# Editing a minibinder against a putative odorant-binding protein from Reduviidae

Target sequence: MKGFTTVCVFTIAITVSLAIDEAAKKKAINTFNKCKEQHPITDAELEQIKKHEGLPSSQNAKCLAKCMLTEGNILKDGKYKTDIAIAFTETLHSDNAEEAEKARQVVEHCASTVGTDVGSDACEYAYKMAQCGYSKAKEIGLEKPEWE

Starting binder sequence: NKRKAKYKLILKAILLIDAIKEYKAAVKKAKEEGMTEEEAKLFKIVRPIIIKEAGKLISKYYEYEKKYGPSEEDESLRELIREVIRLVLN

The two are predicted to dock like this:
């Protein structure tokens, strides 16, 4: 009971008082923790993600990635919403215009290469997008978002 | 510029949708378990803040649409704004 009320007040206070980039960072962190609860990954898998060595290929890791995209409104109605994905990644790099442009390029490249039709297996789709993103980011020298 | 304004509105809408859903869930749970005076007081404080932020967001969207005109490329943003309106009215 008290936990729900306290969380609601904190959520509103954060929305009202934070700059948009700080609010986006907090949402990313909170979403990751929520999705990890629903799709438990091992400590080794978590370490792989933290070190930017790619998304692990376990079913839980793939579905964690799918959970992240769904909670961010990037996956909806069987489609990948490229403009919402760009909004997040550009905002998370808002202090560096060069990195923000690279982040946009990664999203647009992967939307074109993997496609925006999610298909019947959304967790596998999310895995393909994550692998494309890590590969392209490494190719063009994009530094990771802080939230990871 | 138009692109930056669009992305800011998208993120504000998503964050507000999250907050409204959390508020509604908290109210629903409190009603099911027997709402305390403390909880009722907190909900009474939070609800106007939500309404104010929703109104500001909707107003900023209409300013955006007036400045740049309606566009098919803004459909994701319009869907988010409609969701905010729906959640506030229900």

All structures and changes in binding described here are computed predictions, not measurements.

## Design 1: I10F

If I10F were made, binding to the target would probably be severely compromised. Binder Ile10, in helix 1, rests against the target's Ile84 and Ala87. With phenylalanine in its place, the binder can no longer be positioned reliably on the target, so there are no new contacts to inspect. A likely explanation is that the rigid ring needs more room than this helical surface allows. The starting design remains the baseline.

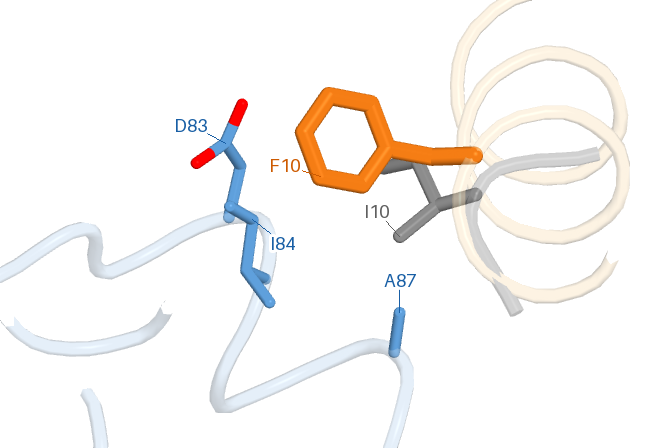
I10F beside target Asp83, Ile84 and Ala87, with the old side chain in gray, the new one in orange and target residues in blue. Throughout, dashed lines are the polar contacts of just the one model drawn; the text counts only contacts that most of the models share.

## Design 2: E39D

What E39D does to predicted binding is leave it about as it is. Binder Glu39, in helix 2, only grazes the target's Lys2 and Thr5. Aspartate keeps the negative charge but is one methylene group shorter and makes no lasting contact. So light a touch apparently costs little to lose. The baseline is unchanged.

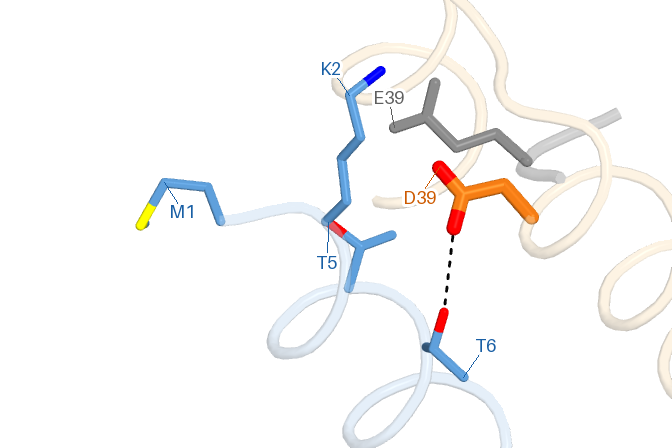
E39D with target Met1, Lys2, Thr5 and Thr6.

## Design 3: E38G

With E38G in place, modelled binding stays level. Neither glutamate nor glycine at this position in binder helix 2 holds a steady contact with the target. Glycine generally destabilizes helices, but no such cost is evident in this outcome. The edit is not kept.

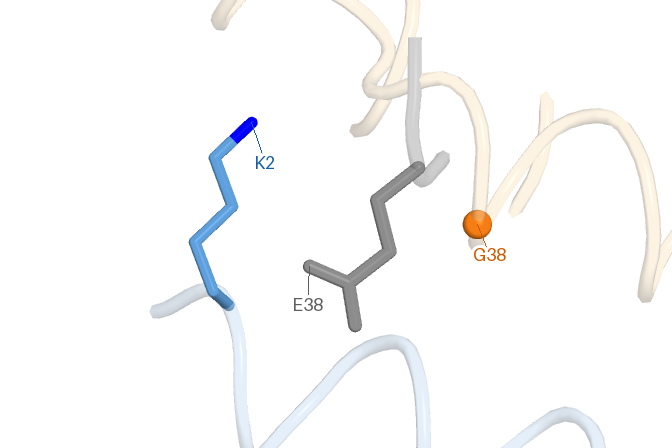
E38G with target Lys2.

## Design 4: A30L

What A30L does, basically, is leave predicted binding as it was. Binder Ala30, in helix 1, has no consistent partner on the target, whereas the longer leucine reaches target Thr5. Contact with this small, partly polar side chain seems to add little, and the baseline retains alanine.

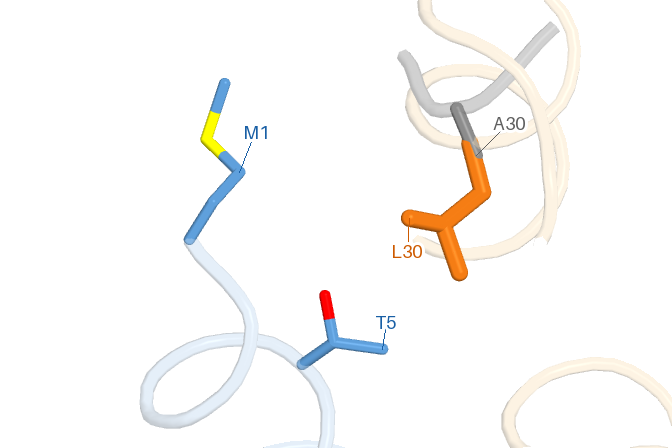
A30L with target Met1 and Thr5.

## Design 5: D18N

If D18N were made, binding would be expected to weaken greatly. Binder Asp18, in helix 1, forms a salt bridge with target Lys27. Asparagine is nearly the same size but neutral, and it merely brushes the target's Lys27, Glu71 and Asn73. Binder Ile14 also loses its packing against target Lys27.

A salt bridge appears elsewhere, between binder Glu39 and target Lys2, without making up the difference. Because the edit removes charge while largely preserving shape, it suggests that the charge matters, perhaps partly by holding the target lysine against binder Ile14. The baseline keeps Asp18.

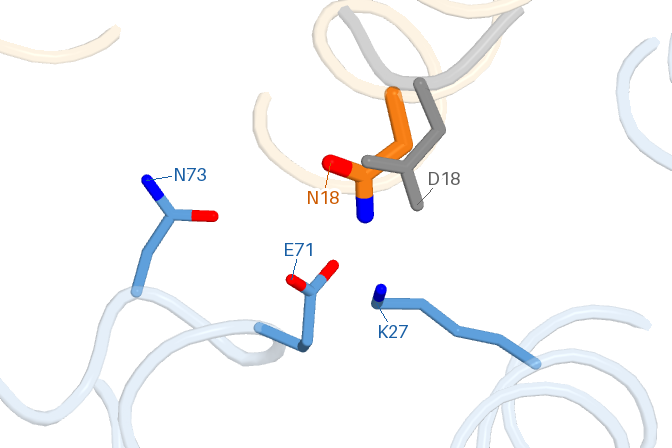
D18N with target Lys27, Glu71 and Asn73.

## Design 6: D18E

What D18E does to computed binding is weaken it, though less severely than D18N. Binder Glu18 still forms the salt bridge with target Lys27, so the contacts alone do not explain the loss. The longer, more flexible side chain may pair with poorer geometry or give up more freedom in doing so. Together, the two edits imply that both the charge and the short reach of aspartate are useful. Asp18 again stays in the binder.

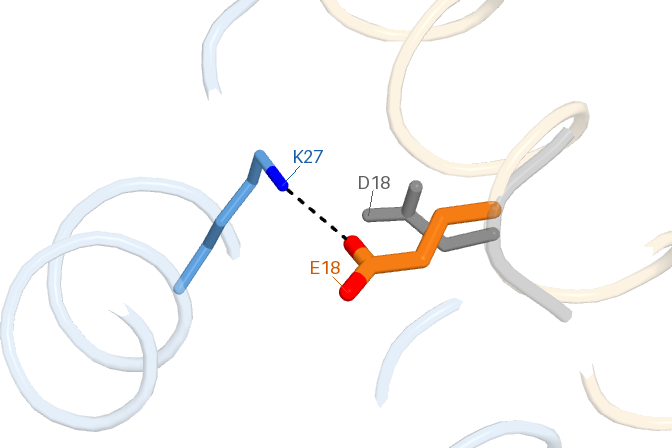
D18E with target Lys27.

## Design 7: E33K

With E33K in place, predicted binding holds roughly steady. Binder Glu33, in helix 1, makes no persistent target contact in this baseline, and lysine only skims target Met1. Even a reversal of charge is tolerated, presumably because the position is peripheral. The edit is set aside.

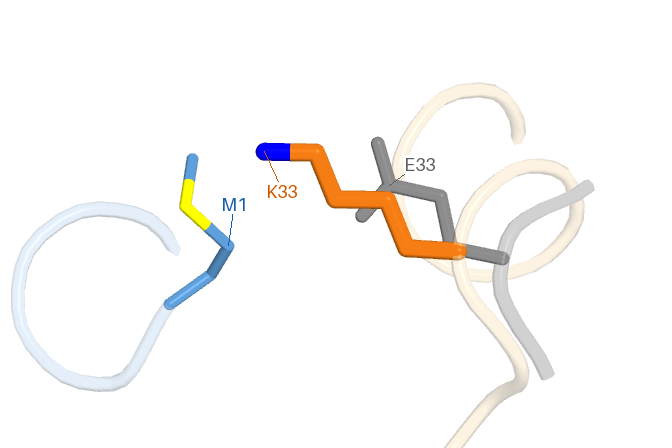
E33K with target Met1.

## Design 8: L15R

In essence, L15R reduces predicted binding sharply. Binder Leu15, in helix 1, lies against the target's Ala23 and Lys27. The arginine version yields no dependable bound arrangement, so the cause must be inferred from the leucine's surroundings. Arginine would put a charged group where nonpolar packing had been, close to a target lysine that is also positive. The baseline is unchanged.

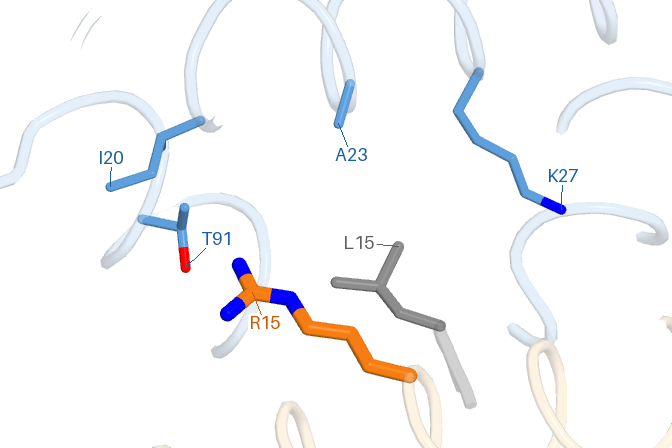
L15R with target Ile20, Ala23, Lys27 and Thr91.

## Design 9: K12R

If K12R were made, binding would be expected to improve. Binder Lys12, in helix 1, leans on target Ile20. Arginine preserves that contact and adds hydrogen bonds to the backbone of target Thr15 and Leu18, where a helix gives way to a loop.

Both side chains are positive, so the gain probably comes from arginine's longer reach and its flat guanidinium group, which can donate hydrogen bonds to several carbonyl oxygens at once. Such oxygens are often available at the end of a helix. K12R is carried forward as the new baseline.

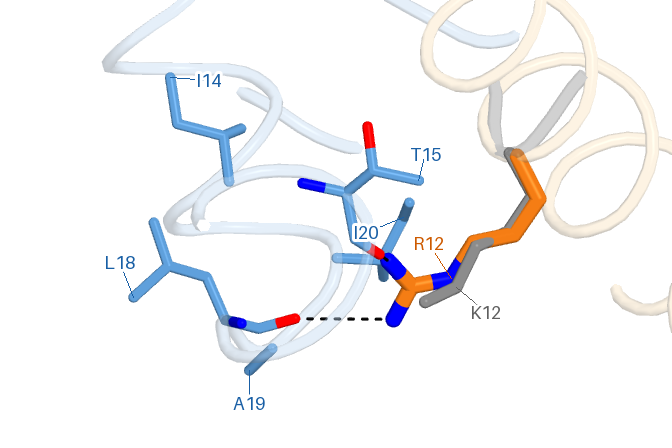
K12R with target Thr15, Leu18 and Ile20 among the residues shown.

## Design 10: L15F

What L15F does to modelled binding is strengthen it. In the K12R baseline, binder Leu15 contacts the target's Ala23 and Lys27 and has a backbone hydrogen bond with target Thr15. Phenylalanine keeps these interactions and also reaches target Ala24. Elsewhere, binder Lys8 meets target Ile20, binder Leu16 meets target Thr15, and binder Glu39 forms a salt bridge with target Lys2.

The small target alanines plausibly leave room for a broad ring, although the more distant contacts may contribute too. Read alongside L15R, this suggests that the site accepts extra bulk when it is nonpolar. The baseline becomes K12R+L15F.

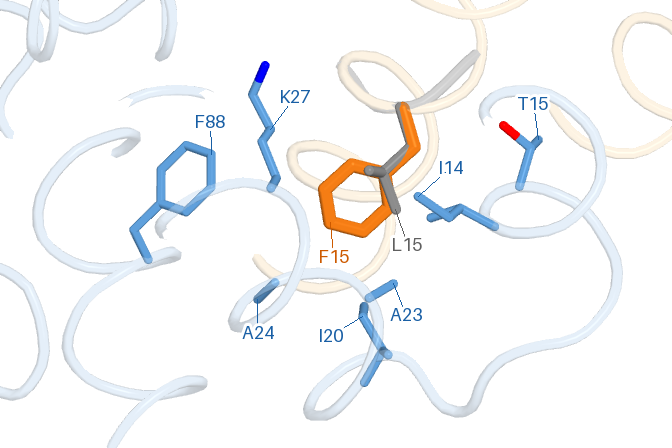
L15F among target residues including Thr15, Ala23, Ala24 and Lys27.

## Design 11: E39D

With E39D in place on the new baseline, computed binding stays level. Binder Glu39 now has more to lose, since it packs against target Lys2, pairs with its charge and hydrogen bonds to target Thr5. Aspartate retains only the hydrogen bond. The backbone hydrogen bond of binder Phe15 and the packing of binder Leu16, both with target Thr15, also disappear, as does a salt bridge from binder Glu33 to target Lys2. These interactions appear to carry little weight. The edit is not adopted.

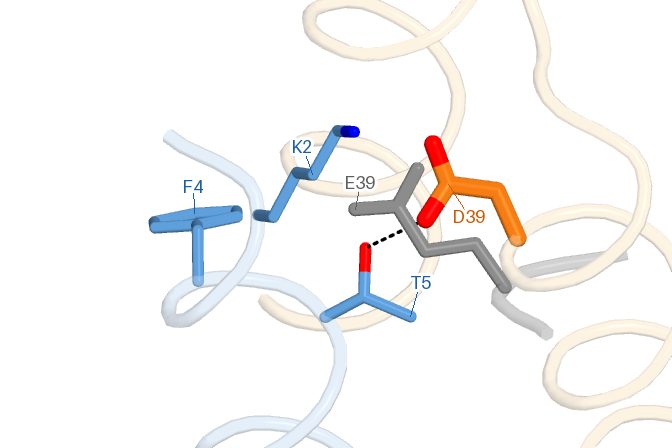
E39D with target Lys2, Phe4 and Thr5.

## Design 12: E83D

E83D basically leaves predicted binding where it was. Binder Glu83, in helix 3, has no stable target contact, while aspartate forms a salt bridge with target Lys76. Binder Phe43 also gains contact with target Thr5. Against this, binder Phe15 and Leu16 lose their interactions with target Thr15, and binder Tyr23 parts from target Cys8. The gains and losses may cancel, or all may be minor. The baseline stands.

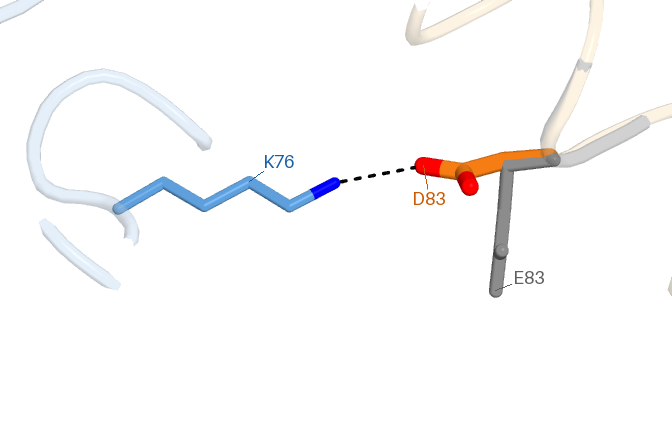
E83D with target Lys76.

## Design 13: L89N

If L89N were made, binding would be expected to remain much the same. Binder position 89 lies in helix 3 near the end of the chain, where neither leucine nor asparagine engages the target steadily. Binder Leu42 loses contact with target Met1 at no apparent cost. The edit is not carried forward.

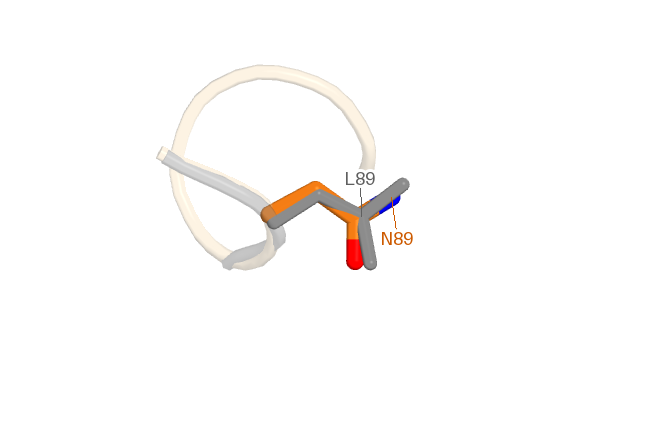
L89N, with no target residue near enough to be drawn.

## Design 14: I10Y

The predicted effect of I10Y on binding is to weaken it greatly. In this baseline, binder Ile10 fits against the target's Asp83, Ile84 and Ala87. With tyrosine, the placement of the binder becomes too uncertain to assign contacts. Phenylalanine fares similarly in Design 1, which points to their shared aromatic bulk as a likelier cause than tyrosine's hydroxyl group. The binder keeps Ile10.

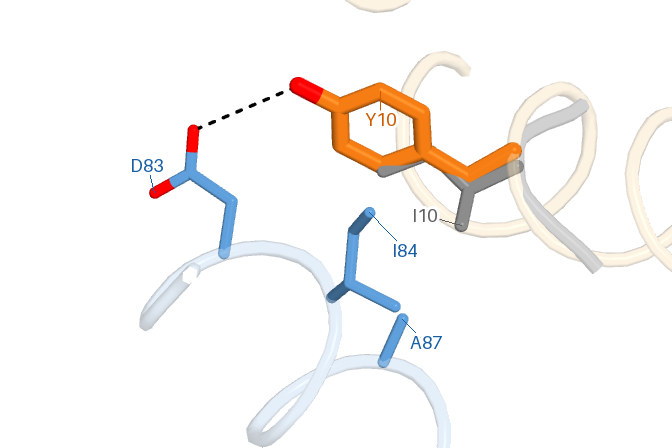
I10Y with target Asp83, Ile84 and Ala87.

## Design 15: K29R

With K29R in place, modelled binding hardly moves. At this position in binder helix 1, lysine and arginine both lie against target Phe4. The substitution is chemically the same as K12R, but here arginine finds no new hydrogen bonds with the target, which may explain the different outcome. The baseline retains lysine.

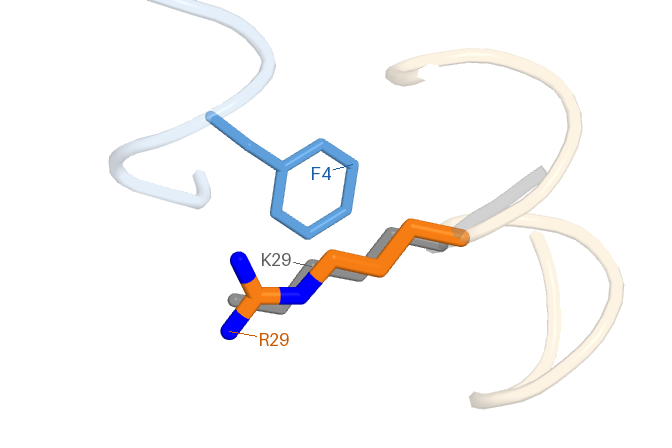
K29R with target Phe4.

## Design 16: L11F

What L11F does, in short, is reduce predicted binding drastically. Binder Leu11, in helix 1, nestles among the target's Ile20, Ala87, Phe88 and Thr91. Phenylalanine touches all of these and adds target Ala24, but its neighbors change partners. Binder Tyr7, Lys8 and Ile10 lose their packing against target Ile86, Ile20 and Asp83, respectively. Meanwhile, binder Tyr7 gains a hydrogen bond to target Glu90, and binder Phe15 and Lys29 gain packing against target Thr15 and Met1, respectively.

These exchanges do not by themselves explain so large a drop. One reading is that leucine already fills the site and the ring pushes the helix out of its close fit. The edit is rejected.

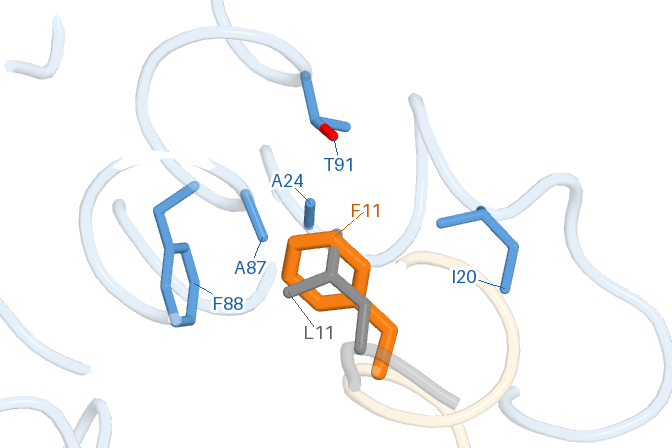
L11F with target Ile20, Ala24, Ala87, Phe88 and Thr91.

## Design 17: L16A

If L16A were made, the prediction is that binding would be essentially untouched. Binder Leu16, in helix 1, rests on target Thr15, a contact that the shorter alanine does not maintain. Also lost are the backbone hydrogen bond between binder Phe15 and target Thr15, and the packing of binder Ala19 and Tyr23 against target Ile12 and Cys8, respectively. This part of the interface appears forgiving. The baseline keeps leucine.

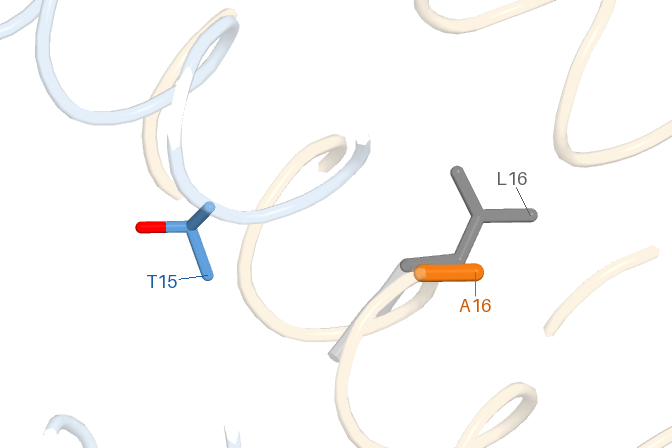
L16A with target Thr15.

## The final design: K12R+L15F

The best design overall is K12R+L15F, which is predicted to bind far better than the starting design and has a confidently modelled interface.

Final binder sequence: NKRKAKYKLILRAIFLIDAIKEYKAAVKKAKEEGMTEEEAKLFKIVRPIIIKEAGKLISKYYEYEKKYGPSEEDESLRELIREVIRLVLN

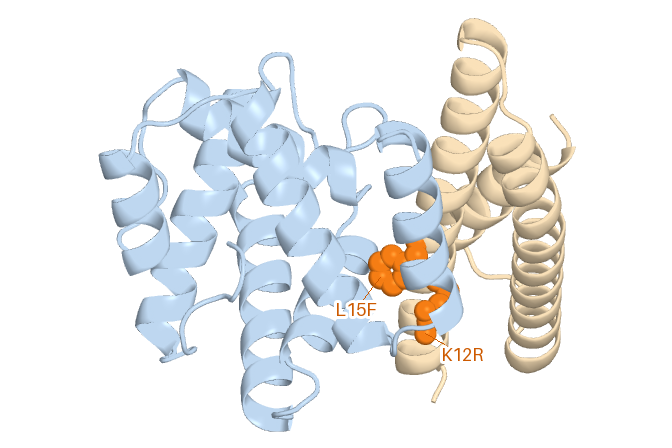
The whole final complex, with the target in pale blue, the binder in pale orange and the side chains changed by K12R+L15F as orange spheres.

## What this target wants from a binder

The predictions favor an interface carried by binder helix 1, especially positions 10, 11, 12, 15 and 18. Binder positions 10 and 11 do best with the aliphatic isoleucine and leucine, facing the target surface around Ile84, Ala87 and Phe88. Binder position 15 favors a larger nonpolar group, phenylalanine, over target Ala23, Ala24 and Lys27. Beside this packing, the favored polar residues are binder Arg12, which in the final model hydrogen bonds to the backbone of target Leu18, and binder Asp18, which pairs with target Lys27.

The predictions argue against aromatic rings at binder positions 10 and 11, arginine at position 15, and either neutralizing or lengthening the aspartate at position 18. The edits tried at binder positions 16, 29, 30, 33, 38, 39, 83 and 89 make little difference, even when contacts come or go. Predicted binding appears to depend most on matching size and charge along one short stretch of helix 1.